# Side-chain replacements in a minibinder for adenine DNA glycosylase

Target, an adenine DNA glycosylase from Actinomycetes: MLRAWGKLGYPRRAKRLHECATVIARDHNDVVPDDIEILVTLPGVGSYTARAVACFAYRQRVPVVDTNVRRVVARAVHGRADAGAPSVPRDHADVLALLPHRETAPEFSVALMELGATVCTARTPRCGLCPLDWCAWRHAGYPPSDGPPRRGQAYTGTDRQVRGRLLDVLRAAEFPVTRAELDVAWLTDTAQRDRALESLLADALVTRTVDGRFALPGEGF

Starting 66-residue binder: MDEDEDEFEDDEVEEKAKEFLKIAKEIIKKSPSEEGKEFLRIMVFLDLRAFFQGFTFSEFERLLRR

Co-folded model of the target and the binder:
Amino acid sequence: MLRAWGKLGYPRRAKRLHECATVIARDHNDVVPDDIEILVTLPGVGSYTARAVACFAYRQRVPVVDTNVRRVVARAVHGRADAGAPSVPRDHADVLALLPHRETAPEFSVALMELGATVCTARTPRCGLCPLDWCAWRHAGYPPSDGPPRRGQAYTGTDRQVRGRLLDVLRAAEFPVTRAELDVAWLTDTAQRDRALESLLADALVTRTVDGRFALPGEGF
Amino acid sequence: MDEDEDEFEDDEVEEKAKEFLKIAKEIIKKSPSEEGKEFLRIMVFLDLRAFFQGFTFSEFERLLRR
Repeated sequence: MLRAWGKLGYPRRAKRLHECATVIARDHNDVVPDDIEILVTLPGVGSYTARAVACFAYRQRVPVVDTNVRRVVARAVHGRADAGAPSVPRDHADVLALLPHRETAPEFSVALMELGATVCTARTPRCGLCPLDWCAWRHAGYPPSDGPPRRGQAYTGTDRQVRGRLLDVLRAAEFPVTRAELDVAWLTDTAQRDRALESLLADALVTRTVDGRFALPGEGF
Repeated sequence: MDEDEDEFEDDEVEEKAKEFLKIAKEIIKKSPSEEGKEFLRIMVFLDLRAFFQGFTFSEFERLLRR
């Protein structure tokens, strides 16, 4: 089953999970750190994962941002149908501004993530069920996306295949990959490949590492 | 905005995610503390959410915390 393991990247994810469990038991006396700066030193733990742990397990008031949260914020706060290009400083600042006080911030973060997953969905949002009565996008009458096409509008019959191929490369890799390593995954239409990569970044399905390489969410440095 | 777009072959990806969950559950089970188990559950949740944008906390509770 090496091929199946490689396609999901789960051999590497399972290895990292085991390594992380070992490091906590061995080097931390089986006590999970609550400091984000220490958490990111653990195998397989990037900034997103560290913030999620700090929030969900340690009840810290910190922004936890995924693609669903970015979409809710774009609509509710900025009146835009789509989140656009990711920006860690901006996305964190926007979410931090929404967070209530520490006592309820963890529940709000979970609720925000669930709202994006189940109500404020990408294609058919159920705005009648949305509890955010201050949503700027709803009050503006649901204006369509006015940014450059990401996908949906410019996609061809192979765009889904290109996105899948790029994700397969990242799932198979043990380490973050360079742009050149991604580029060779799809050589027949380089403009389509570049567009697909940008859409994956915009959707937060791929992240850039601090050294400019590419990884799956939660695997970057 | 991409509900009709399949980034993977859904059935194949879902079956492979279930295989990962079996392995991950064994790793979690061996962790000696509930704090360590919960940390590892969160790591697995975030991994699955990266594959499945609609993967919810309800599914996390059902599949990992039971």

The site was largely helical. Binder helix 1 lay along target L8, Y10, R13, A14, L17 and H18. Helix 2 covered a mostly nonpolar surface including target C20, I24, V32, V45 and V53, and reached the acidic D66 and E114. Helix 3 met target F56 and V110.

All structures and effects on binding were computed, not measured. Replacements refer to the binder.

## Round 1: Q53→P

The Q53→P variant's predicted affinity increased. In this loop, glutamine had only grazed target N68 and A117. The binder repositioned, and P53 made a backbone hydrogen bond to N68. Proline restricts backbone motion and may have held its carbonyl in place. This variant became the running best.

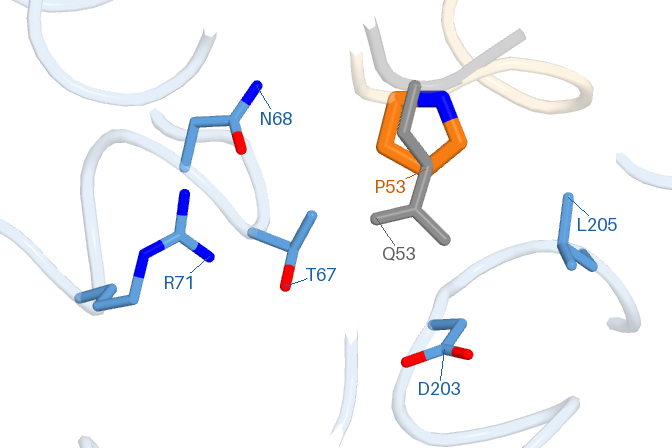
Q53→P near target T67, N68 and R71, with the old side chain gray, the new one orange and target residues blue. The close-ups each come from a single predicted structure, whose polar contacts are dashed; the text follows the consensus of the predictions, so the two can differ.

## Round 2: E19→A, F20→Y, F51→V

Relative to the running best, these replacements seemed to leave predicted complex formation unaffected. In helix 1, A19 lost glutamate's hydrogen bond to target Y10, while Y20 kept Y10 and R13 and added A14. In helix 2, V51 exchanged target R13 for L8. Gains and losses may have cancelled, and none was kept.

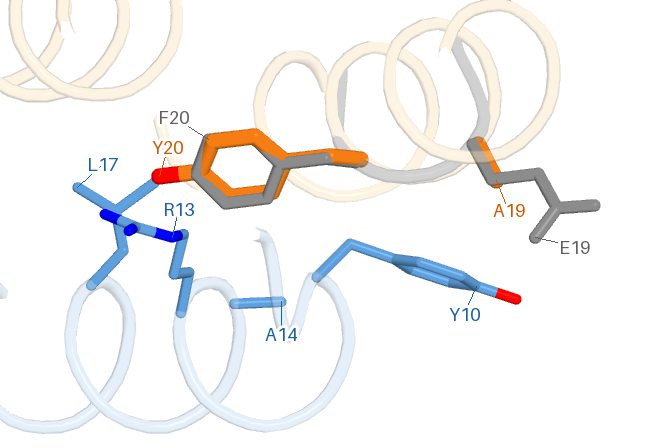
F20→Y and E19→A near target Y10, R13, A14 and L17, with the old binder superposed on the new pose.

## Round 3: R49→K

According to the structural model, R49→K greatly decreased binding. Arginine in helix 2 had formed salt bridges with target D66 and E114 and a hydrogen bond to the M113 backbone. Of these bonds, lysine retained only that to D66. Its single amine bridges partners less readily than guanidinium, which may have contributed in this setting. R49 stayed.

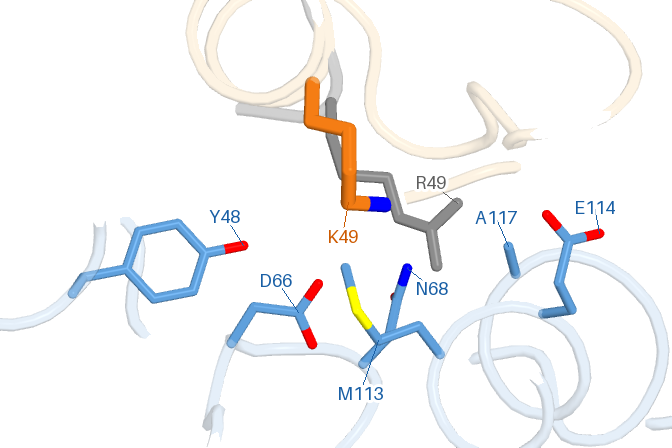
R49→K near target D66, M113 and E114.

## Round 4: K16→E

The K16→E change was predicted to be neutral for binding. Lysine in helix 1 had rested against target W5, whereas glutamate hydrogen-bonded to the target backbone from K7 through Y10. The binder moved, and its I27 lost target A14. The added bonds brought no evident benefit, and the replacement was set aside.

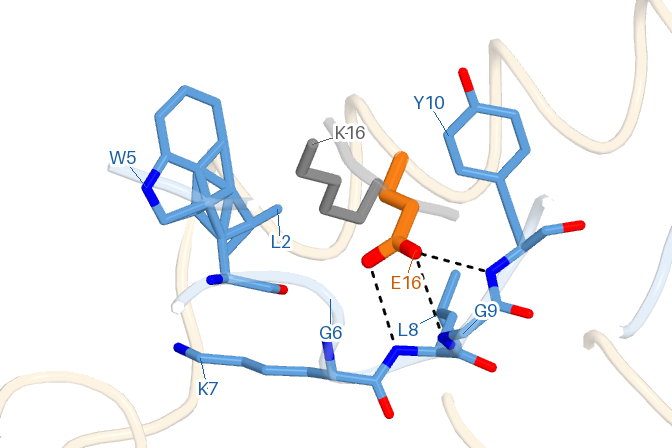
K16→E beside target W5 through Y10.

## Round 5: F20→Y, F39→V

Within the binding region, F20→Y and F39→V had a neutral predicted influence. Y20 again added target A14. In helix 2, the smaller V39 kept target I24, V32 and V53 but lost C20 and L42. Binder L40 picked up C20, perhaps compensating. The running best was unchanged.

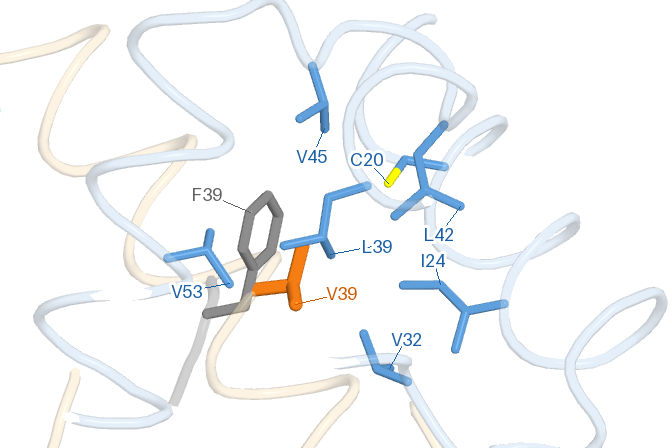
F39→V among target C20, I24, V32, L42 and V53.

## Round 6: F51→V, F57→M

With F51→V and F57→M, the modelled interaction was undisturbed. V51 only skimmed target R13. In helix 3, M57 lost the ring's contacts with target F56 and V110 but preserved the backbone hydrogen bond to E114, which may have sufficed. Neither was retained.

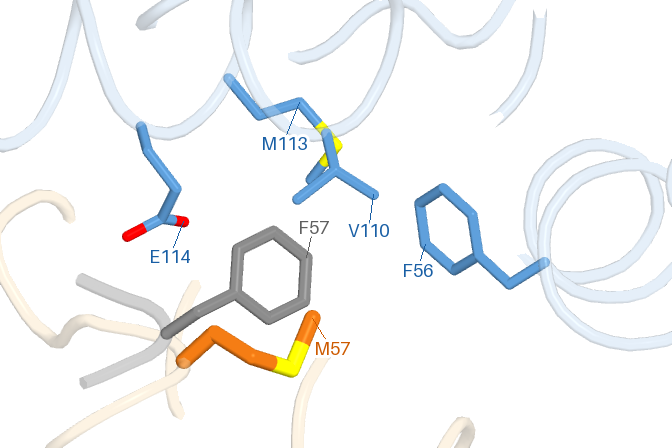
F57→M near target F56, V110 and E114.

## Round 7: F20→Y, S31→Q, R49→K

This variant's predicted affinity was maintained. Y20 added target W5 and A14, and Q31, in a loop, brushed target A21. K49 touched target M113 but made no salt bridge. Lysine's earlier penalty therefore depended on context: the other replacements or the altered pose may have offset it. The set was not adopted.

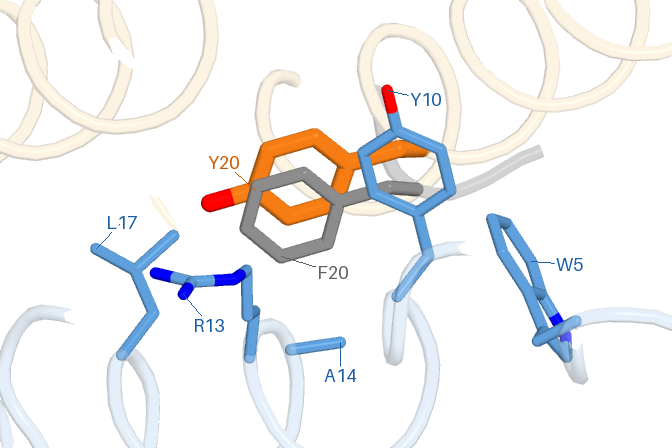
F20→Y near target W5, Y10, R13 and A14.

## Round 8: D6→W, I27→L

Relative to the running best, D6→W and I27→L seemed to disfavor complex formation in the model. Loop position 6 made no lasting target contact before or after. In helix 1, L27 kept target L17 and H18 but lost A14. Neutral variants had also lost that contact, so the decline remained unexplained. Both were discarded.

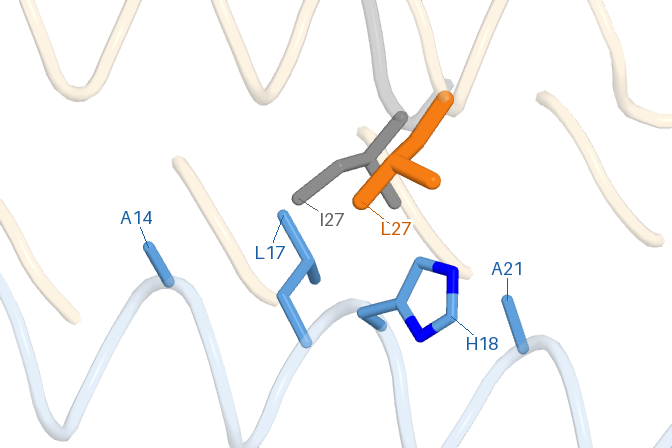
I27→L near target A14, L17 and H18.

## Round 9: G36→V, F51→V

According to the structural model, G36→V and F51→V increased binding. Glycine in helix 2 had scarcely met target V32, whereas valine lay against D30, plausibly filling empty space. Position 51 exchanged target R13 for W5. Neither replacement was tested alone, and both entered the running best.

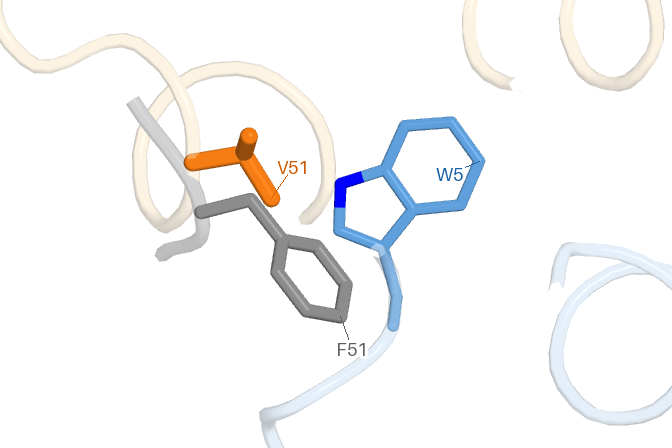
F51→V near target W5, with the old binder superposed on the new pose.

## Round 10: F20→A, F39→H, R49→S, F55→A

These changes severely hurt predicted binding. No reliable complex emerged, so new contacts could not be assigned. F20 had covered target residues including Y10 and L17, F39 had filled the patch around I24 and V53, and R49 had paired with D66. F55, in a loop, was peripheral. Losing nonpolar bulk and charge together probably removed too much support. The variant was rejected.

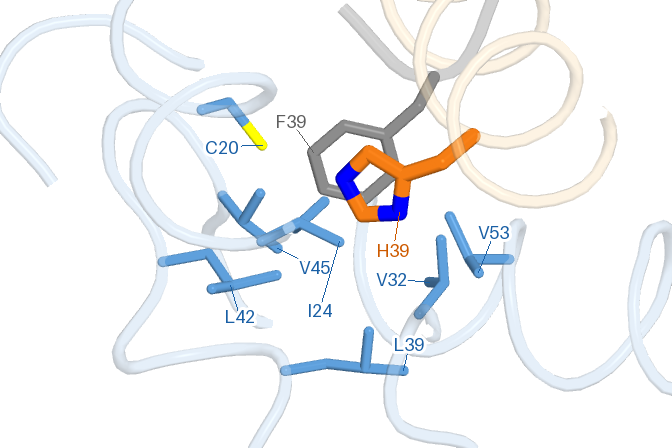
F39→H among target C20, I24, V32, L42, V45 and V53.

## Round 11: K16→E, F20→Y, S31→Q

Together, these replacements favored binding in the prediction. Lysine had only skirted target W5 and Y10, whereas E16 settled against L8 and Y10. Y20 kept target Y10, R13, A14 and L17 but lost W5, and Q31 gained slight contact with A21. Each had appeared in a neutral round, suggesting that the combination or the new background mattered. All were carried forward.

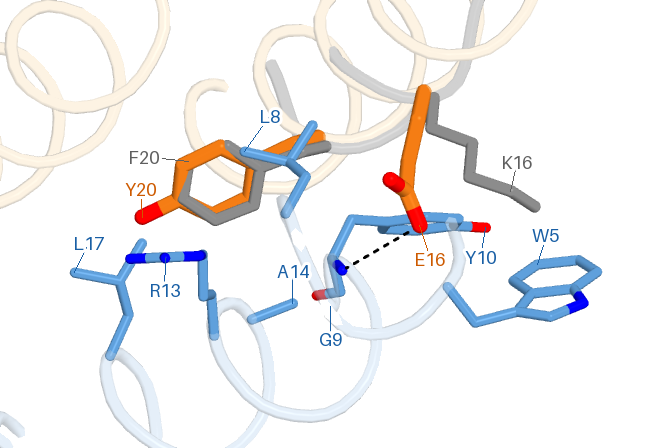
F20→Y and K16→E near target L8, Y10, R13 and A14.

## Round 12: V13→G, E35→K, M43→I, L46→A

Due to these replacements, the modelled interaction was reinforced. G13 in helix 1 gave up a marginal contact with target L8. In helix 2, K35 exchanged glutamate's hydrogen bonds to target V32 and Y58 for one to the A57 backbone. I43 traded target C20 for T49, and A46 kept Y48 and T49 while releasing A52. More compact side chains may have let the helix reseat, although none was isolated. This became the running best.

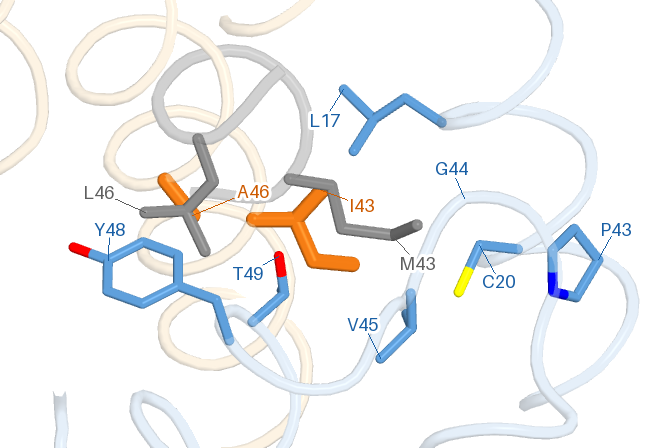
M43→I and L46→A near target L17, V45, Y48 and T49.

## Round 13: E26→K

The E26→K variant's predicted affinity was maintained. Neither side chain at this helix 1 position engaged the target consistently, which probably explains the tolerance of charge reversal. E26 stayed.

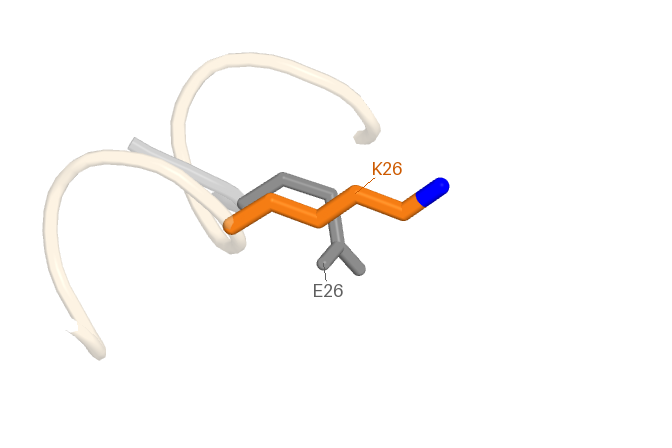
E26→K, with no target residue close enough to be drawn.

## Round 14: E7→Q, E9→K, E12→V

Relative to the running best, these replacements seemed to leave predicted complex formation unaffected. The positions, in the N-terminal loop and helix 1, lacked persistent target contacts before and after, so their acidic charges appeared dispensable. None was adopted.

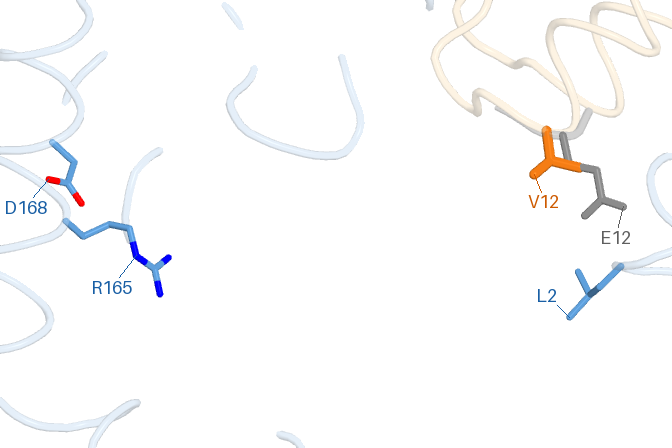
E12→V with target L2, R165 and D168.

## Round 15: E15→D, E19→K, I43→N, L48→D

According to the structural model, this set sharply decreased binding, leaving no dependable pose. Only I43 had steadily contacted the target, at L17, V45 and T49. Asparagine suits that largely nonpolar surface poorly, and aspartates may have destabilized helices 1 and 2, but these effects were not separated. The set was discarded.

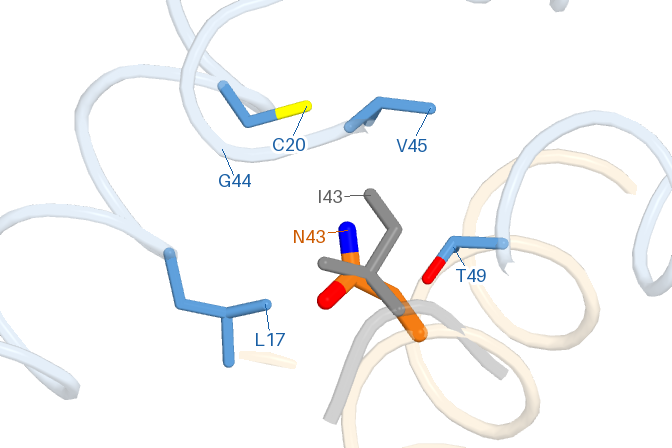
I43→N near target L17, V45 and T49.

## The overall best design

The round 12 design was best, with a confidently modelled interface and much stronger predicted binding than the start. It carried V13→G, K16→E, F20→Y, S31→Q, E35→K, G36→V, M43→I, L46→A, F51→V and Q53→P.

Final sequence: MDEDEDEFEDDEGEEEAKEYLKIAKEIIKKQPSEKVKEFLRIIVFADLRAVFPGFTFSEFERLLRR

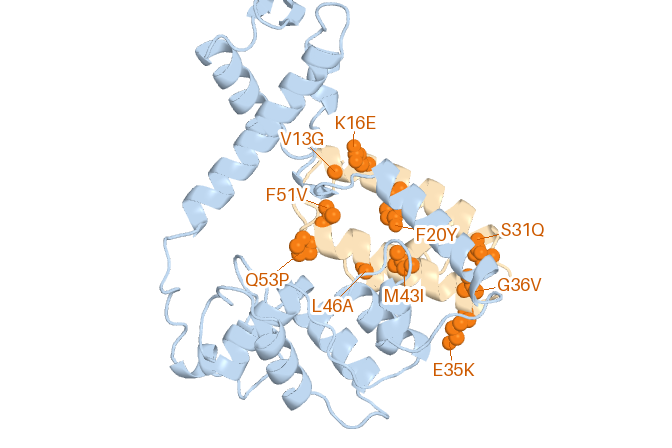
The final complex, with the target pale blue, the binder pale orange and side chains differing from the start as orange spheres.

## What the target wants from a binder

The predictions favored a nonpolar helix 2 face, with binder V36, F39, L40, I42 and I43 covering target L17, I24, V32, V45 and V53, and alanine sufficing at 46. Beside it, they favored an aromatic residue at 20 against target Y10 and R13, and isoleucine at 27 against H18.

Polar anchoring came from binder R49 with target D66 and E114, D47 with R13, and the backbones of P53 and F57 with N68 and E114. Arginine was the safer choice at 49, since lysine was tolerated only alongside other replacements. Binder positions 7, 9, 12 and 26 accepted changes in charge.

The predictions argued against stripping several anchors at once and against polar residues at 39 or 43, although those were tested only in combinations.